# Fitting a nanobody to a helical face of a CsgD family regulator

A helical surface that mixes hydrophobic side chains, glycines and polar groups poses a chemical problem: a binder must cover the nonpolar parts without stranding the polar ones away from water. The site examined here belonged to a DNA-binding CsgD family transcriptional regulator from Seleniivibrio.

Target sequence: MLKRKELTSILDFSLELLNLRTYSGFTSTVMGLKGLFEFDFVHIGAVYFSEEWKMQTFYTNLNVMKEWSPYQYSTSHAPNDPVYHMVSAGKTMMWWEELPPAITTAVGTESSLPNLCGYSFSKVAPDKSRTAVISFGGREFFKNERTEELLYYIYPHLANAYYRLSEMNDIDPGLISGREMDVLRWLKAGKTSWEISKILDISENTVNFHIKNIKRKLNATNRQHAVAIAIANSIIS

Starting nanobody: QVQLVESGGGLVQVGGSLRLSCVVSGSIHSFYSLGWYRQAPGKRREMVADIYFFDYKVYAGSVKGRFTISRDNAKKTSYLQMNNVKPEDTGVYYCRLVSPGTYWGQGTQVTVSS

The two are predicted to dock like this:
């Protein structure tokens, strides 16, 4: 049973997920869950139904595999995967005595590890284009009423944070103009608007106009946040 | 303007103790994680300790059992208690905050002498 202090912390955690706008913030938030219960991994993916079903992995955390990945893991050759059946049947939660291949393959090279158990939770996207599937588990992970209750209250907020971040991951590289890319690069180097204006041989007002547009296009609150989003989305290195 | 200011660095003898502090100033409403990283000359910056929600703490293997990370959210401060220090602990120690963004301090030098 959750204590008053734990319940207050879960409420604070849920509120912070509403403000979450970066993958580093998401990773840090998920890492904090290790303070509530033990697990070896968390996997978040999306199941699509507009064609052959497939699962796209967003995040996994085995101590050696911190991965921000918008990549689609193709499981198009496994239409009978238990994850597909879970989502197709509209089940919001499943306990797995043995994790489905769609999840174990995405979790990484340790897929040969026997007896990986876990929970999966699903939430349909607001536009119904996909269904997020959030899974927690590990070798010594076990079915636990307290953990199940914790995850029941937390998973909708994780799913909604995933949906916001995954939409940011779809930022068209062409959205940022060549000149805006030049400005971003110098912002990363710590240059002021005046310094950038001298480097690029344009007015400082023009530099500030580009920064304003970059912030708007990346949904950034300040110029440092814009650089962080750009790095996180491989827009700049 | 978010700023992280480290303090408490300096010279410490092998086997001694030192406490680092990092004060976060500016308009910050979220503290997803606070951490300490270090960089020795010619090496990459490496994680020393992180503290997350629900008081979850992670330590580098080389400092586990010797260093303790803590935080005081009311004071917007992170602490690194360094006990039983070794020569290999010498380096510049950087505070890190993960909020809606990632923020770094300017660093504080720790030098372990025999």
């Amino acid at each position: 049973m959750l204590k008053r202090k734990e319940l207050t912390s879960i409420l604070d955690f849920s509120l912070e997920l509403l403000n979450l706008r970066t993958y580093s913030g998401f990773t840090s938030t998920v890492m904090g869950l290790k303070g509530l219960f033990e697990f070896d991994f968390v996997h978040i993916g999306a199941v699509y139904f507009s064609e052959e079903w497939k699962m796209q992995t967003f995040y996994t955390n085995l101590n050696v595999m911190k991965e921000w990945s918008p990549y689609q893991y193709s499981t198009s050759h496994a239409p009978n995967d238990p994850v597909y059946h879970m989502v197709s049947a509209g089940k919001t939660m499943m306990w797995w005595e043995e994790l489905p291949p769609a999840i174990t393959t995405a979790v990484g090279t340790e897929s040969s590890l026997p007896n990986l158990c876990g929970y999966s939770f699903s939430k349909v996207a607001p536009d119904k284009s996909r269904t997020a599937v959030i899974s927690f588990g590990g070798r010594e992970f076990f079915k636990n009423e307290r953990t199940e209750e914790l995850l029941y209250y937390i998973y909708p907020h994780l799913a909604n944070a995933y949906y916001r971040l995954s939409e940011m991951n779809d930022i068209d590289p062409g959205l940022i103009s060549g000149r805006e890319m030049d400005v971003l690069r110098w912002l990363k180097a710590g240059k002021t608007s005046w310094e950038i204006s001298k480097i690029l041989d344009i007015s400082e007002n023009t530099v500030n106009f580009h920064i304003k547009n970059i912030k708007r296009k990346l949904n950034a609150t300040n110029r440092q946040h814009a650089v962080a989003i750009a790095i996180a989305n491989s827009i700049i290195s | 303007q978010v700023q992280l200011v480290e303090s408490g660095g300096g010279l410490v003898q092998v086997g001694g103790s030192l406490r680092l502090s990092c004060v976060v100033s500016g308009s910050i409403h979220s503290f997803y994680s606070l951490g300490w990283y270090r960089q020795a000359p010619g090496k990459r910056r490496e994680m020393v300790a992180d503290i997350y929600f629900f008081d979850y703490k992670v330590y580098a293997g080389s400092v586990k059992g010797r260093f303790t990370i803590s935080r005081d959210n009311a004071k917007k401060t992170s602490y690194l208690q360094m006990n039983n220090v070794k020569p290999e602990d010498t380096g510049v120690y950087y505070c890190r905050l993960v909020s809606p963004g990632t923020y770094w301090g300017q660093g504080t030098q720790v030098t372990v002498s025999s």

All structures and outcomes were computed, and none was measured in an assay.

Initially, binder residues S30, Y32 and S33 in CDR1 met the stretch from target E16 to S28. In CDR2, Y52, F53, F54 and Y56 presented aromatic rings to the target's helices, while V98 in CDR3 touched target S24 and S28. Each mutant was built from the running best, which changed only when a mutant surpassed it. All mutations were in the binder.

## Y32T+F54P+V98T

Y32 hydrogen-bonded to the backbone of target E16 and L20, F54 lay against target S9, F13, L33, G35 and L36, and V98 met target S24 and S28. All told, the mutant was predicted to bind far more weakly. It had no reliable pose, plausibly because two rings that covered the surface were gone.

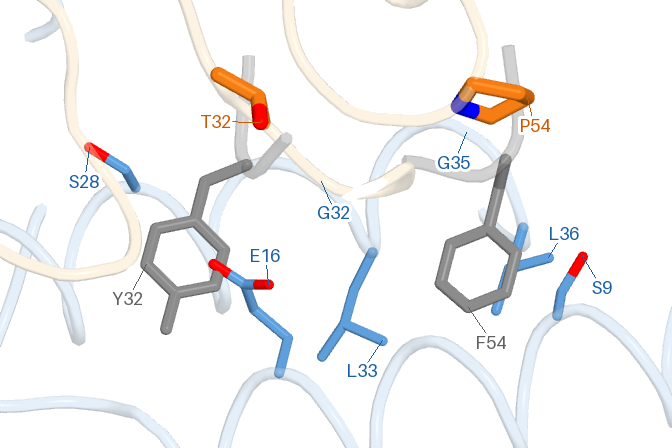
F54P and Y32T near target S9, E16 and L36, with old side chains gray, new ones orange and target residues blue. These views use one predicted model apiece and draw its polar contacts as dashes; the text follows the consensus of the predictions, so the two can differ.

## S33L+V58E+P100S

S33 hydrogen-bonded to target S28, while V58 and P100 grazed target M31 and T22, respectively. The prediction was an improvement on the running best, and all three mutations were kept. Binder L33 packed against target S28, whereas E58 and S100 stayed peripheral. Nonpolar contact may have outweighed the hydrogen bond, although leucine was not tested alone.

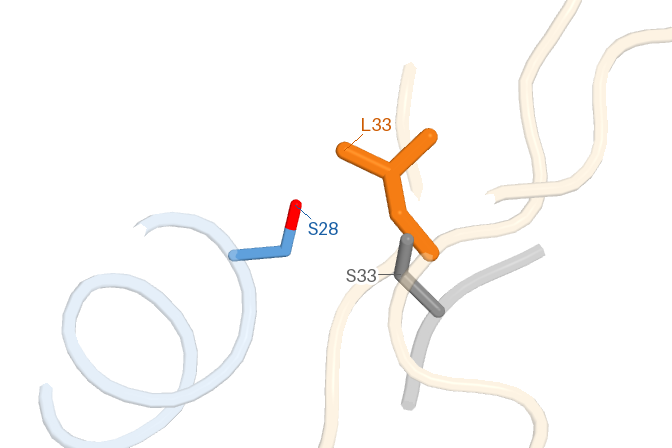
S33L beside target S28.

## S30F+Y32D+L33F

S30 and Y32 hydrogen-bonded to target E16, and binder L33 rested on target S28. This mutant was expected to bind much less tightly than the running best. No dependable pose emerged. Aspartate may have repelled target E16, and phenylalanine could not replace the hydrogen bond from S30.

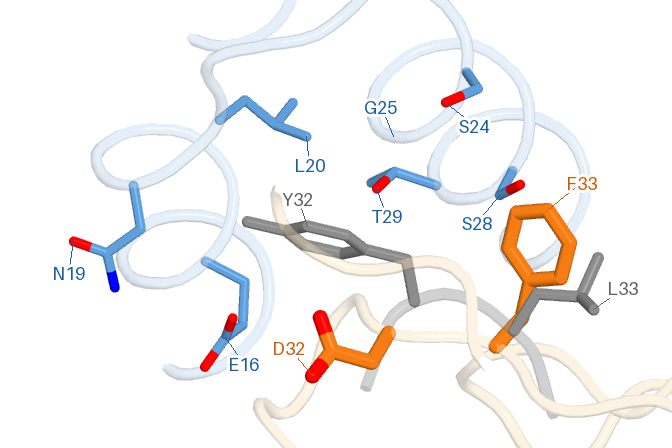
Y32D and L33F overlaid on the earlier pose, near target E16, L20 and S28.

## Y32L+Y52F+T102D

Y32 contacted target E16, L20 and G25, Y52 covered target S28, M31 and G32, and T102 skimmed target S24. These mutations likely made a better binder, by prediction, and were carried forward. L32 packed against target E16 and G25 without the former backbone hydrogen bond, F52 preserved the ring contacts, and D102 remained marginal. Both tyrosine hydroxyls thus appeared dispensable.

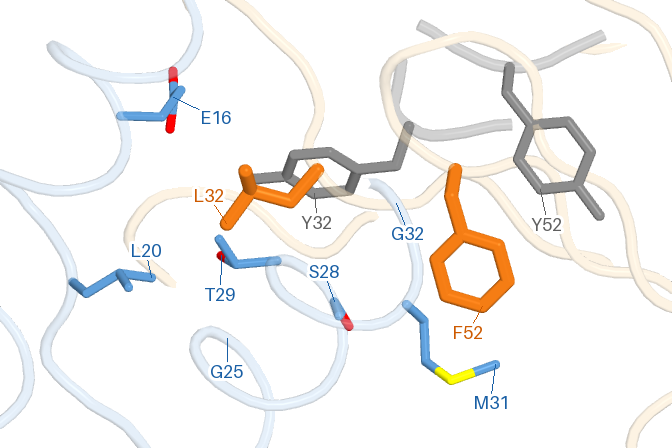
Y32L and Y52F with target E16, G25, S28 and M31.

## S30N+F52L+Y56L

S30 hydrogen-bonded to target E16, F52 covered target S28, M31 and G32, and Y56 lay along target M31 and K34. Overall, modelled binding was far weaker. The nanobody could not be placed with confidence, perhaps because leucines could not reproduce the broad aromatic cover around target M31.

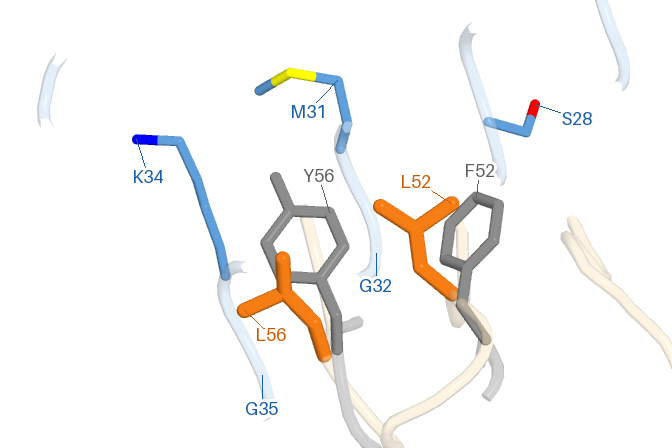
F52L and Y56L around target S28, M31 and K34.

## F52M+F53N+S99K

F52 sat over target S28, M31 and G32, F53 touched target D12 and F13, and S99 only brushed target E16. The computed result was a large regression from the running best. With no trustworthy pose, the loss of two neighboring rings was only a possible explanation.

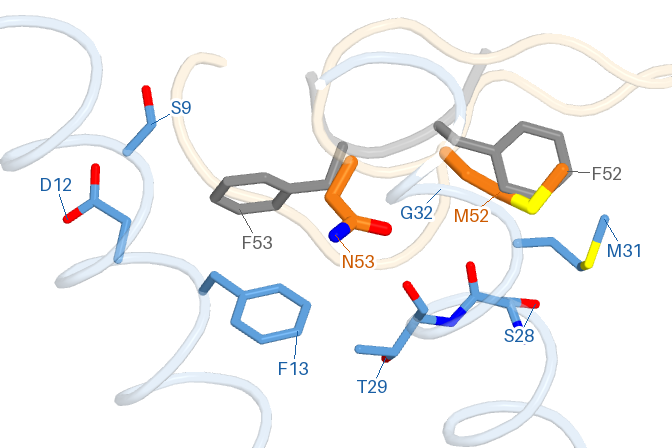
F52M and F53N near target D12, F13, S28 and M31.

## L32T+F52Y+S99D

L32 packed against target E16 and G25, F52 against target S28, M31 and G32, and S99 grazed target E16. The mutant was predicted to bind far less tightly than the running best. T32 gained a hydrogen bond to target E16 and Y52 kept the ring contacts, but D99 brought a negative charge near that glutamate. Repulsion probably contributed.

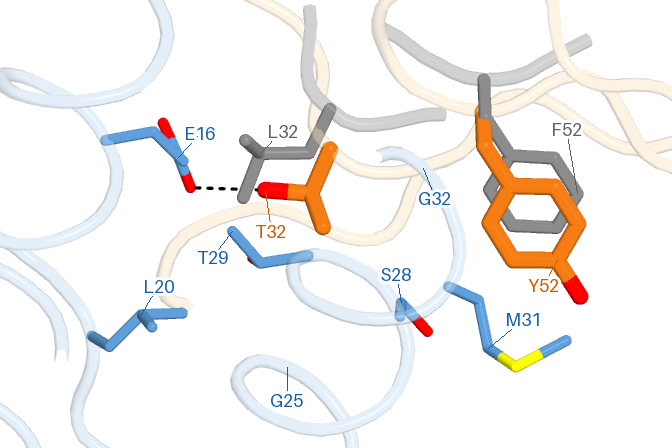
L32T and F52Y with target E16, S28, T29 and M31.

## L32V+F52V+F54V

L32 met target E16 and G25, F52 covered target S28, M31 and G32, and F54 touched target S9, F13, G35 and L36. Three valines gave what was likely a much poorer binder in the model, with no settled pose. Valine is hydrophobic but short, so it may have failed to reach these surfaces.

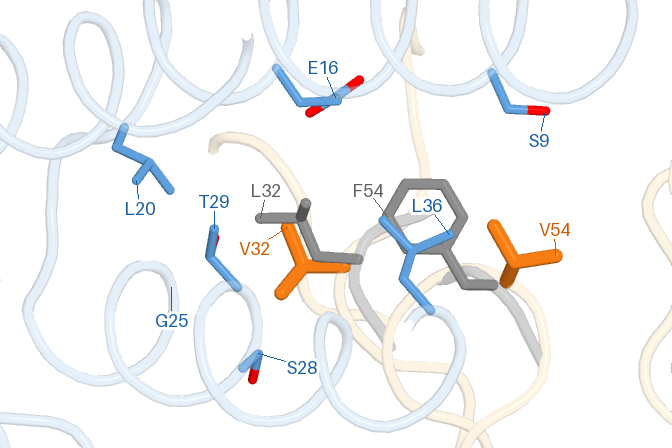
F54V and L32V overlaid on the earlier pose, near target S9, E16, G25 and L36.

## F52Y+Y56H+D102Y

F52 and Y56 shared target M31, Y56 also reached target K34, and D102 skimmed target S24. Taken together, the mutations greatly weakened predicted binding. Y52 kept its packing and Y102 hydrogen-bonded to target S24, but H56 lost target M31. The new peripheral bond apparently could not offset the CDR2 changes.

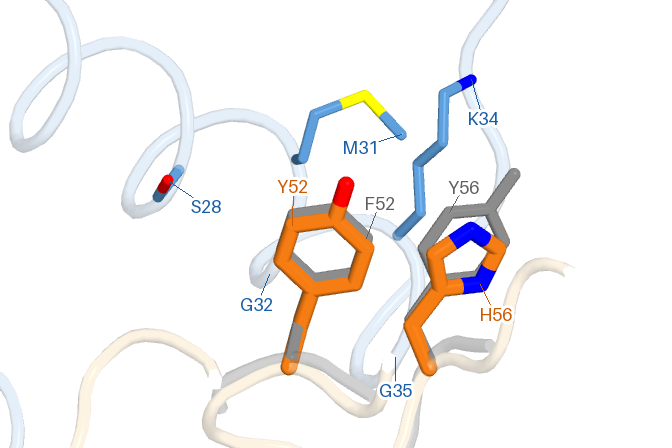
F52Y and Y56H beside target S28, M31 and K34.

## H29S+L34M+F53L

H29 grazed target E16, L34 had no persistent target contact, and F53 leaned on target D12 and F13. The calculation showed an improvement on the running best, and all three mutations were retained. L53 now packed against target T29, while binder S29 and M34 made no steady contact. Leucine may have fitted better, though indirect effects of the other two remained possible.

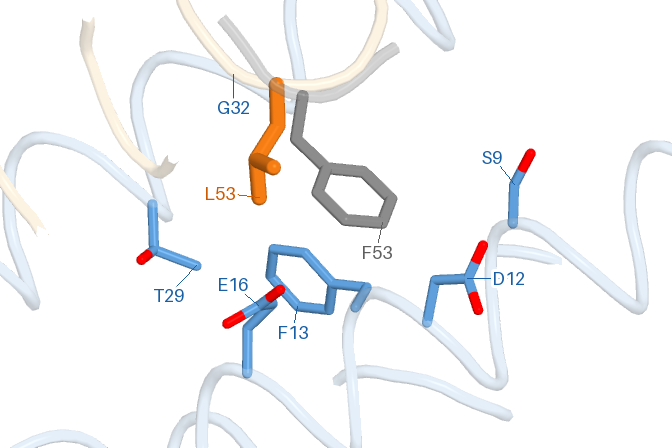
F53L among target D12, F13 and T29.

## S30G+F52Y+F54Y

S30 hydrogen-bonded to target E16, F52 touched target S28 and M31, and F54 occupied the patch around target F13 and L36. This mutant was expected to bind less tightly than the running best. Both rings held their contacts, and Y54 added hydrogen bonds to the backbone of target S9 and F13. G30, however, lost the bond to target E16, possibly the greater cost.

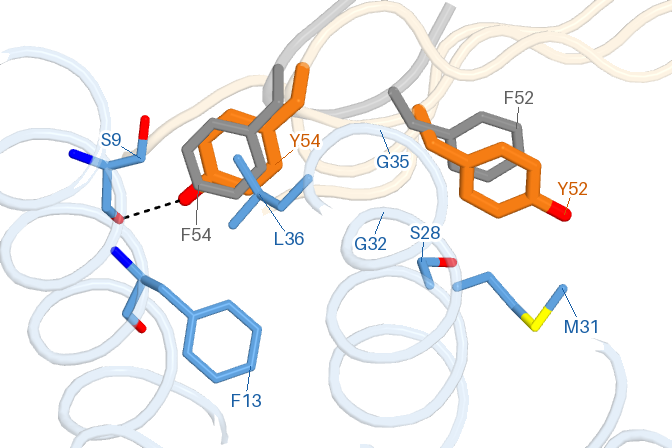
F54Y and F52Y with target S9, F13, S28 and M31.

## L33G+F52Y+L53A

Binder L33 and F52 both met target S28, and L53 rested on target T29. The model indicated a far poorer binder than the running best. G33 lost steady contact, and A53 shifted to target G32, which Y52 also touched. Contacts gained elsewhere seemingly did not compensate for removing two leucines.

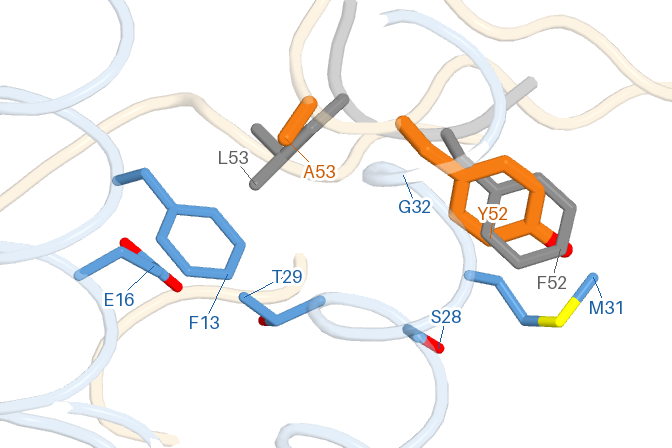
F52Y and L53A near target S28, T29 and G32.

## L32E+F52Y+F54V

L32 lay against target E16 and G25, F52 against target S28 and M31, and F54 against the patch around target F13. In all, computed binding was much weaker, and no convincing pose was found. A carboxylate near target E16 and a shortened side chain at binder position 54 were both plausible causes.

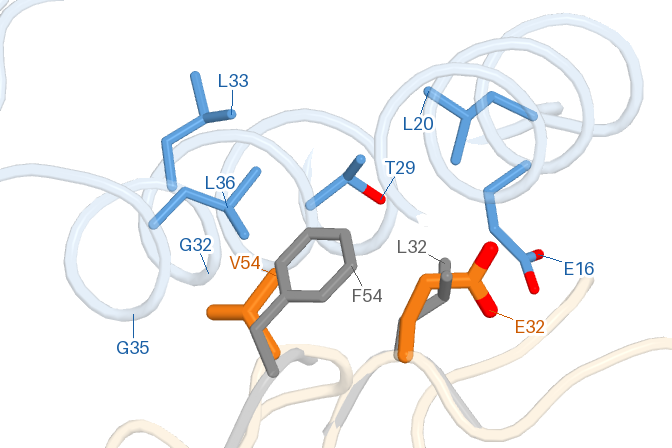
L32E and F54V overlaid on the earlier pose, near target E16, G35 and L36.

## L32Y+L33F+F54A

Binder L32 touched target E16 and G25, binder L33 met target S28, and F54 spanned target S9, F13, G35 and L36. The prediction was a steep regression from the running best. Y32 moved to target D12, F33 stayed on target S28, and A54 lost target S9. Binder L53 also left target T29, suggesting that redistributing bulk had disturbed the fit.

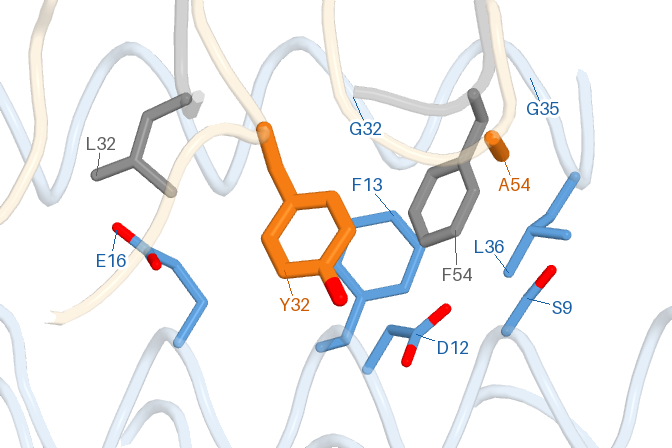
F54A and L32Y with target S9, D12, F13 and E16.

## F52Y+L53A+V98I

F52 covered target S28 and M31, L53 met target T29, and V98 lightly touched target S24, G25 and S28. The mutant was modelled as binding less tightly than the running best. Y52 added target G32 and I98 packed against target S24 and S28, but A53 no longer reached target T29. That loss, or the added hydroxyl, may have outweighed the gains.

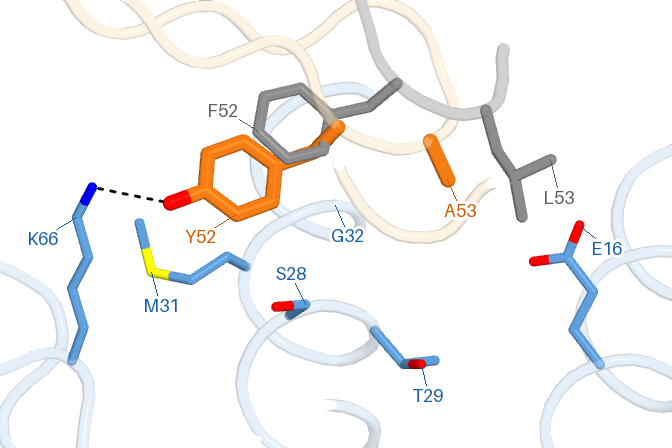
F52Y and L53A beside target T29, M31 and G32.

## L32Q+F54G+V98A

L32 contacted target E16 and G25, F54 covered the patch around target F13 and L36, and V98 sat at the interface's edge. By prediction, these mutations made a far poorer binder. Its placement was uncertain, probably reflecting the loss of so much nonpolar surface.

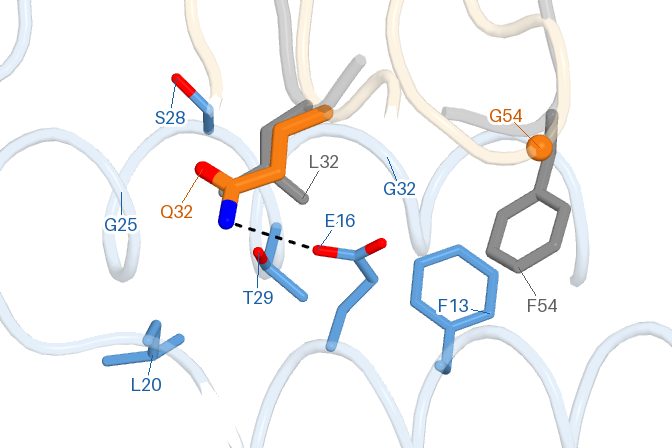
L32Q and F54G near target F13, E16 and G25.

## L33S+L53E+F54W

Binder L33 rested on target S28, L53 on target T29, and F54 on the patch around target F13. All told, predicted binding was far weaker. The nanobody adopted a different pose: W54 met target Y23 and hydrogen-bonded to target D172, E53 grazed target N63, K66 and E67, and S33 had no steady partner. Two polar replacements and a larger ring may have been incompatible with the original site.

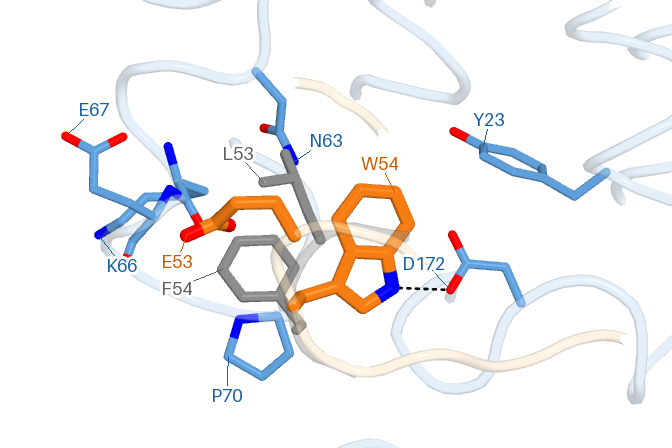
F54W and L53E near target Y23, K66 and D172, with the earlier binder superimposed on the mutant's pose.

## The design carrying H29S+Y32L+S33L+L34M+Y52F+F53L+V58E+P100S+T102D

The best design overall combined the three retained sets of mutations. It had a confidently modelled interface and was predicted to bind far better than the starting nanobody.

Final sequence: QVQLVESGGGLVQVGGSLRLSCVVSGSISSFLLMGWYRQAPGKRREMVADIFLFDYKEYAGSVKGRFTISRDNAKKTSYLQMNNVKPEDTGVYYCRLVSSGDYWGQGTQVTVSS

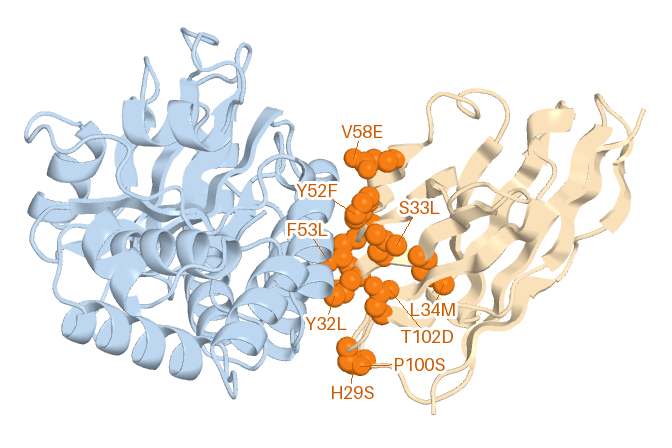
The final complex, with the target pale blue, the binder pale orange and side chains that differ from the start as orange spheres.

## What this target wants from a binder

The predictions favored a largely nonpolar binding face with a small hydrogen-bond donor, binder S30, facing target E16. Leucines suited binder position 32 against target E16 and G25, position 33 against target S28, and position 53 against target T29. Aromatic rings carried the rest: F52 on target S28 and M31, F54 on target S9, F13, G35 and L36, and Y56 on target M31 and K34.

Because mutations always came in groups, each preference remained an inference. Every mutant that replaced F52 or F54 lost ground, although the one with tyrosine at 54 suffered less than the others altered there. The predictions argued against shrinking those rings, exchanging the contacting leucines for small or polar residues, and placing negative charge near target E16. They favored preserving the central packing over gaining hydrogen bonds at its expense.